# Tracing an antibody's interface with a helix-turn-helix protein

The starting design was an antibody Fv directed at an Actinomycetota helix-turn-helix type 11 domain-containing protein. All structures and binding outcomes here are computed predictions, with no measurements behind them.

Target: MNRTARLYALVEELRAAAPRPLTVAALAARFEISTRTVQRDLQALMQTGVPVRTTPGRGGGWSIAPEMTLPRSTSPPMKPRH

Starting design: VH: EVQLQQSGPELVKPGASVKMSCKASGYTFTDFNMHWVKQKPGQGLEWIGYIFTDDGGTKYNEKFKGKATLTSDKSSSTAYMELSSLTSEDSAVYYCARNQYLDYWGQGTLVTVSA VL: DIVMTQSPATLSVTPGDRVSLSCRASQSIGIALHWYRQKSHESPRLLIKYASTRASGIPSRFSGSGSGSDFTLSINSVEPEDVGVYYCQNTLGGRTTFGSGTKLEIK

Numbering runs sequentially along each chain. H: and L: mark the antibody's heavy and light chains, and unprefixed residues belong to the target.

The light chain lay along the target's first helix, with L:Ile31 against Tyr8 and L:Tyr50 against Met1 and Ala9. In the heavy chain, H:Asp31 and H:Phe32 covered the helix bearing Ala26, Ala29 and Arg30. H:Tyr50 hydrogen-bonded to Ala16's backbone, while H:Phe52 and H:Asp55 met the loop residue Arg20, the aspartate through a salt bridge.

Each trial modified the best design so far, called the template.

## Trial 1: L:I31T + L:L92G

For binding to the target, L:I31T + L:L92G was predicted to be very harmful. L:Ile31 in CDR-L1 had rested on Tyr8, while L:Leu92 in CDR-L3 only grazed Glu12. Both substitutions removed hydrophobic surface, but with no reliable pose the cause stayed uncertain.

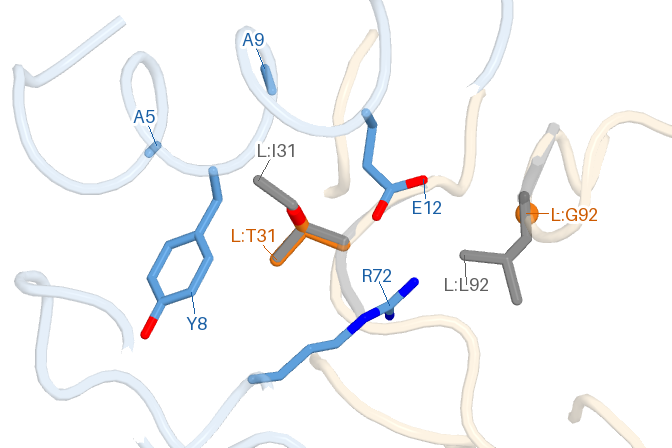
L:I31T + L:L92G overlaid on the template's pose near Tyr8 and Glu12, with old side chains gray, new ones orange and target residues blue. These views use one predicted model apiece and draw its polar contacts as dashes; only those that persist from model to model count as bonds in the text.

## Trial 2: H:D54E + L:G93R

When H:D54E + L:G93R entered the template, predicted binding improved, and both were kept. L:Gly93 had hardly touched the target, whereas the arginine made a backbone hydrogen bond with Glu12, despite sitting near the like-charged Arg15. CDR-L1 gained backbone hydrogen bonds with Tyr8. H:54, in CDR-H2, made no lasting contact in either form.

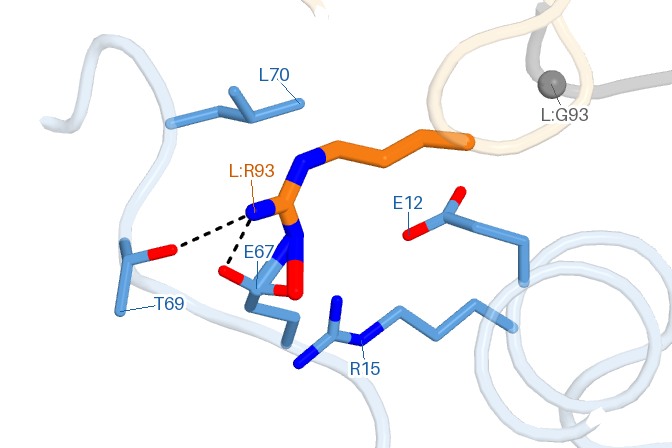
L:G93R beside Glu12 and Arg15.

## Trial 3: H:D31Y + L:G30E

There was reason to expect stronger binding from H:D31Y + L:G30E, which became the template. In CDR-H1, the tyrosine kept the backbone bond with Arg30 and extended its packing to Ala25, plausibly because a flat ring suits exposed alanines. L:Glu30 replaced a glycine that brushed Tyr8 and formed a salt bridge with Arg15, though close to the acidic Glu12. Either could have helped.

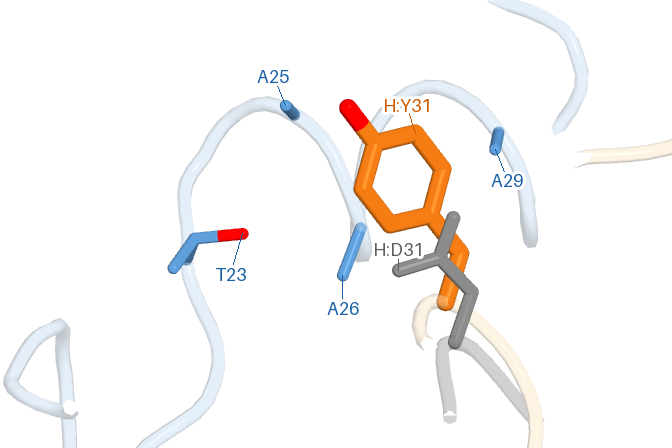
H:D31Y beside Ala25, Ala26 and Ala29.

## Trial 4: H:D55V + H:Q100F

The H:D55V + H:Q100F variant was predicted to associate far less readily than the template. Valine still touched Arg20 but could not form a salt bridge. In CDR-H3, phenylalanine traded the glutamine's hydrogen bond with Glu13 for packing on Glu13 and Ala16. The pose moved, and L:Glu30 lost its pairing with Arg15.

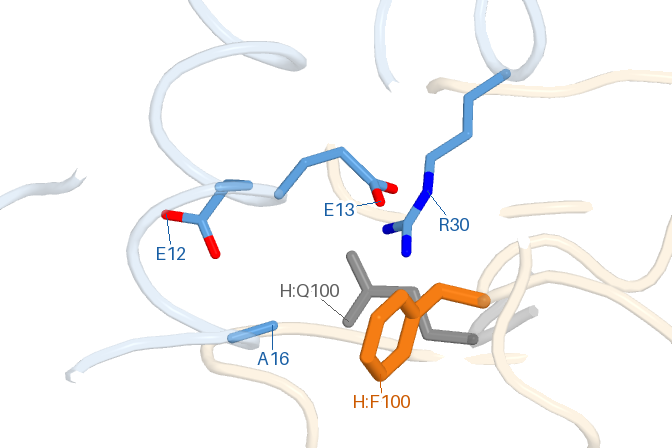
H:Q100F among Glu12, Glu13, Ala16 and Arg30.

## Trial 5: H:D55I + L:T91N

H:D55I + L:T91N was also very harmful to predicted binding. Isoleucine lay against Arg20 without balancing its charge, L:91 lost its faint contact with Glu12, and the pose shifted again. The broken Arg20 salt bridge, shared with trial 4, was a likely cause.

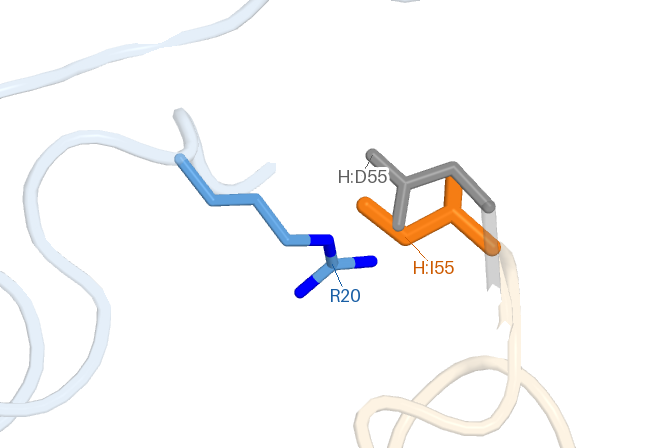
H:D55I next to Arg20.

## Trial 6: H:Y31V + H:F32L + H:F52V + L:R93Y

With these four substitutions, modelled binding declined sharply. H:Val31 retained only Ala26, and H:Val52 kept Arg20 but lost Leu22. H:Leu32 preserved the packing on Ala29 and Arg30. L:Tyr93 kept the Glu12 bond but exchanged hydrogen bonds to the Pro66 and Met68 backbone for packing on Arg15 and Pro71. Shrinking the heavy chain's aromatics may have cost too much surface.

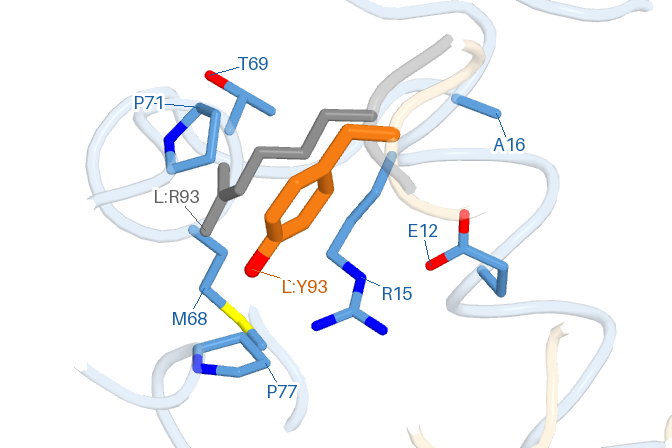
L:R93Y near Glu12, Arg15 and Pro71.

## Trial 7: H:Q100F + L:R93G

H:Q100F + L:R93G was expected to make binding neither stronger nor weaker, so the template stayed. H:Phe100 left Glu13 for Ala16 and Ala17, and L:Gly93 gave up the arginine's hydrogen bonds. Unless the effects cancelled, neither original side chain was essential, pointing toward H:D55V as the trouble in trial 4.

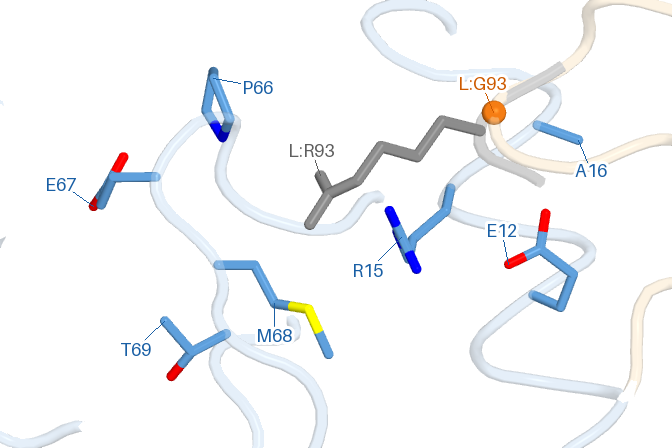
L:R93G near Glu12, Arg15 and Ala16.

## Trial 8: H:Y50D + H:F52I + L:E30L + L:G94F

This variant was predicted to associate much less readily than the template. H:Asp50 lost the bond to Ala16, and H:Ile52 touched Arg20 but no longer Leu22. In a shifted pose, L:Leu30 swapped the Arg15 salt bridge for packing on Tyr8, and L:Phe94 reached Leu70. The new hydrophobic contacts apparently did not repay the losses.

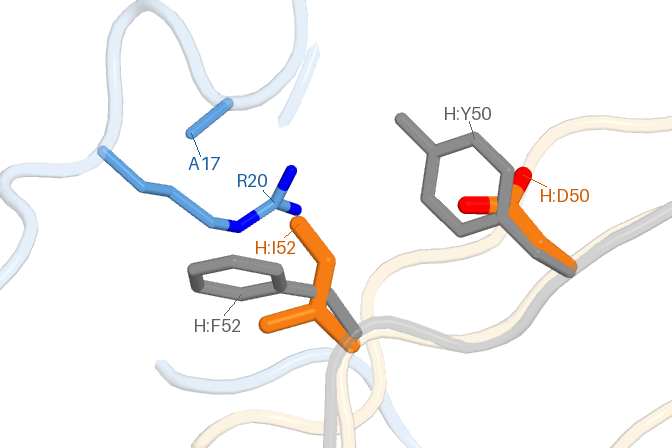
H:F52I + H:Y50D near Ala17 and Arg20, with the old binder overlaid on the new pose.

## Trial 9: H:Y31G + L:R93Y

For predicted binding, H:Y31G + L:R93Y was a large setback. Glycine left the alanine patch almost uncovered, and CDR-H3 lost hydrogen bonds to Arg30 and Glu13. L:Tyr93 kept the Glu12 bond and leaned on Arg15. The missing H:31 ring was a plausible cause, but trial 6 had also combined its loss with L:R93Y, so the effects could not be separated.

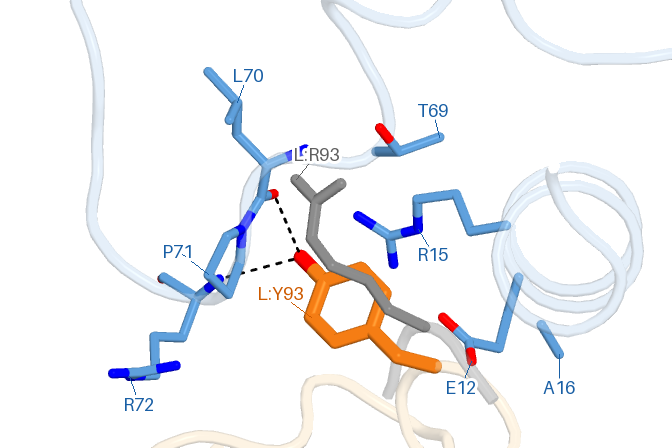
L:R93Y beside Glu12, Arg15 and Leu70.

## Trial 10: L:L92F + L:R93N

When L:L92F + L:R93N was introduced, computed binding held steady, and the template was retained. L:Phe92 skimmed Glu12 and Arg15 just as leucine had. L:Asn93 preserved the backbone bond with Glu12 while losing those to Pro66 and Met68, again suggesting that arginine was replaceable.

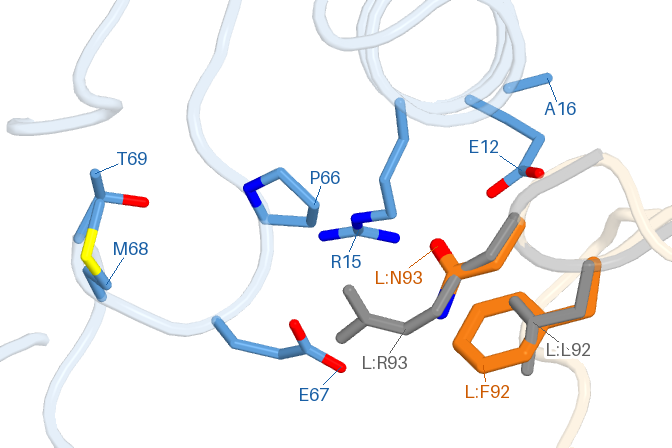
L:R93N + L:L92F near Glu12 and Arg15.

## Trial 11: H:F52D + H:D55V + H:N99L + H:Q100F

There was reason to expect stronger binding from this set, and all four were carried forward. H:Asp52 replaced ring packing with a salt bridge to Arg20, which H:Val55 and H:Glu54 now flanked. H:Leu99 packed on Arg30 without the asparagine's hydrogen bond, and H:Phe100 moved from Glu13 to Ala16. As the pose shifted, L:Glu30 left Arg15 to hydrogen-bond with Tyr8.

Trial 4 had contained two of these substitutions, so H:F52D, H:N99L or both made the difference. Restoring an acidic partner for Arg20 was the likeliest explanation.

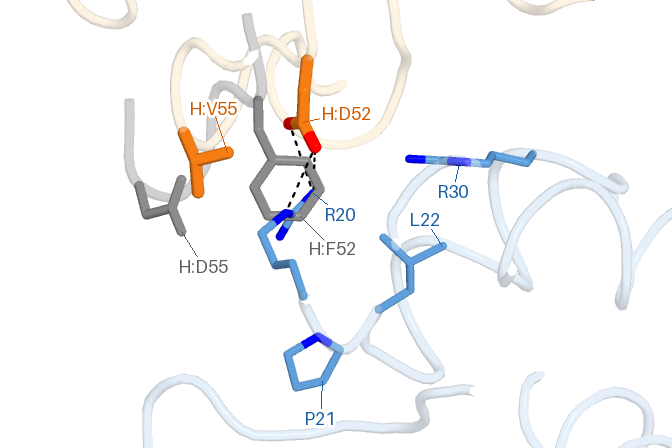
H:F52D + H:D55V near Arg20 and Leu22.

## Trial 12: H:Y50L + H:D52Y + H:E54M + H:F100S

The variant was predicted to associate far less readily than the new template. H:Leu50 and H:Met54 lost their contacts with Ala16 and Arg20, respectively. H:Tyr52 took over the Ala16 hydrogen bond but surrendered the Arg20 salt bridge, and H:Ser100 traded Ala16 packing for a bond to Glu13. New hydrogen bonds seemed a poor substitute for charge pairing.

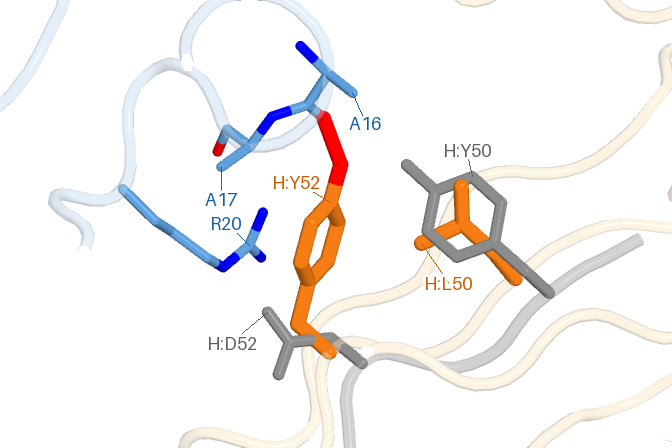
H:D52Y + H:Y50L beside Ala16, Ala17 and Arg20.

## Trial 13: H:Y50D + L:Y50N

H:Y50D + L:Y50N was predicted to harm binding severely. H:Tyr50 had bonded to Ala16's backbone, and L:Tyr50 in CDR-L2 had covered Met1, Tyr8 and Ala9. Short polar replacements probably lacked the reach and surface, though no dependable pose emerged to show it.

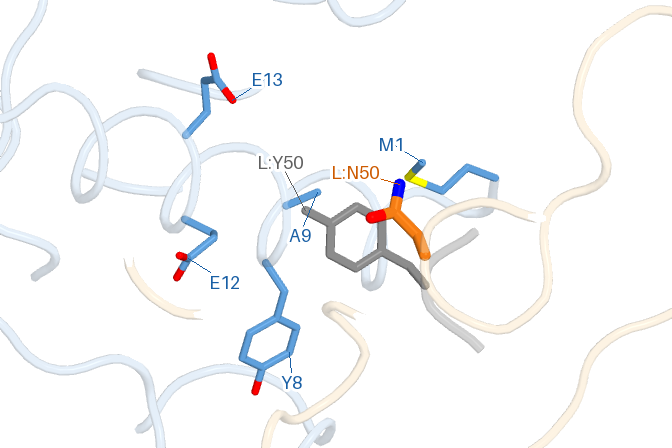
L:Y50N near Met1, Tyr8 and Ala9.

## Trial 14: H:D52W + L:A32W

Once H:D52W + L:A32W was added, modelled binding fell steeply, and the antibody could not be placed with confidence. One tryptophan removed the charge paired with Arg20. The other replaced a small CDR-L1 residue that just touched Tyr8, possibly crowding the helix.

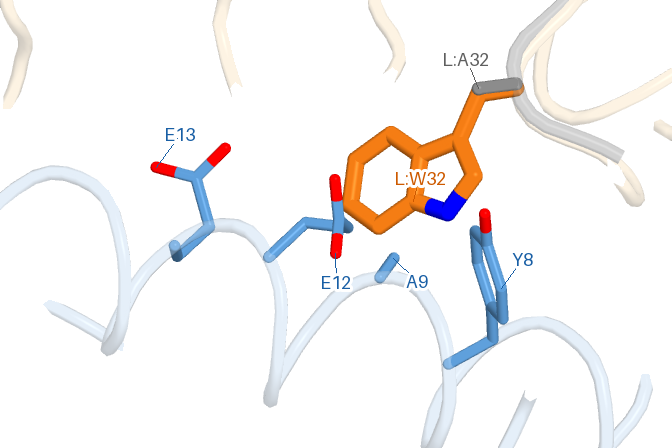
L:A32W overlaid on the template's pose near Tyr8, Ala9 and Glu12.

## Trial 15: L:Y50N + L:T91A

Much weaker binding was expected from L:Y50N + L:T91A, again without a trustworthy pose. L:Thr91 had only brushed Glu12, so suspicion fell on losing the ring over Met1, Tyr8 and Ala9, although the threonine may have supported its own loop.

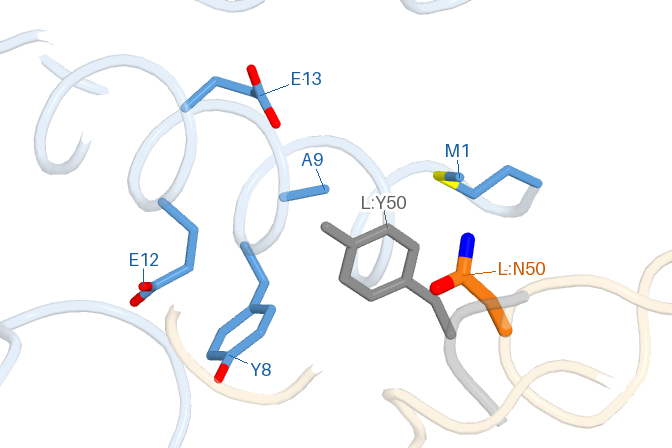
L:Y50N facing Met1, Tyr8, Ala9 and Glu13.

## Trial 16: H:Y31L + H:E54W + L:A32F + L:T91H

This variant was predicted to associate far less readily than the template. H:Leu31 kept the tyrosine's contacts, but H:Trp54 lost Arg20. L:Phe32 pressed against Tyr8, Ala9 and Glu12, while L:His91 grazed Glu12 and Glu13. The pose shifted and Tyr8 lost its bond to L:Glu30 and its packing with L:Tyr50, suggesting that added bulk displaced useful neighbors.

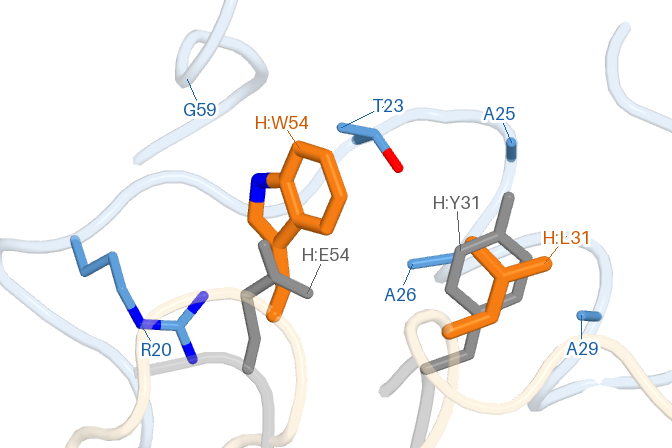
H:Y31L + H:E54W near Arg20, Ala25, Ala26 and Ala29.

## The final design

The best design came from trial 11 and carried H:D31Y + H:F52D + H:D54E + H:D55V + H:N99L + H:Q100F + L:G30E + L:G93R. It had a confidently modelled interface and was predicted to bind far better than the start.

Final design: VH: EVQLQQSGPELVKPGASVKMSCKASGYTFTYFNMHWVKQKPGQGLEWIGYIDTEVGGTKYNEKFKGKATLTSDKSSSTAYMELSSLTSEDSAVYYCARLFYLDYWGQGTLVTVSA VL: DIVMTQSPATLSVTPGDRVSLSCRASQSIEIALHWYRQKSHESPRLLIKYASTRASGIPSRFSGSGSGSDFTLSINSVEPEDVGVYYCQNTLRGRTTFGSGTKLEIK

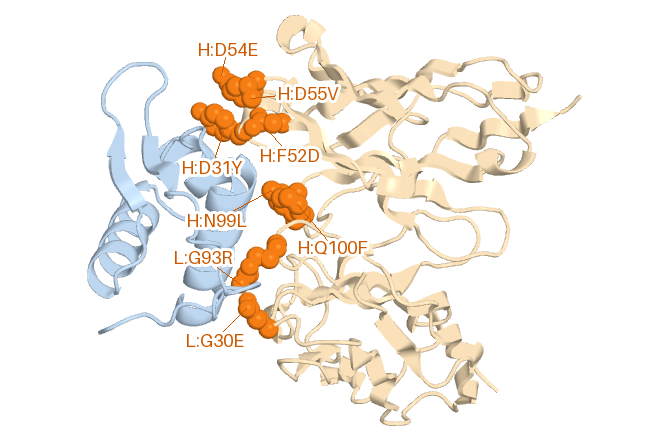
The final complex, with the target pale blue, the binder pale orange and side chains that differ from the start as orange spheres.

## What this target wants

The predictions favored a salt bridge to Arg20, from aspartate at H:52 or H:55. They also favored a large side chain at H:31 over Ala25, Ala26 and Ala29, with H:Phe32, H:Leu99 and H:Tyr101 gathered around Arg30. H:Tyr50 and H:Phe100 attended Ala16. At the start of the first helix, the preferred arrangement had L:Tyr50 and L:Ile31 providing hydrophobic cover and L:Glu30 hydrogen-bonding to Tyr8. L:93 appeared more tolerant, accepting asparagine or glycine in some combinations.

Because substitutions always came in groups, these assignments remain inferences. The predictions argued against leaving Arg20 without a salt bridge, cutting H:31 down to valine or glycine, replacing either Tyr50, or forcing a bulky aromatic into L:32.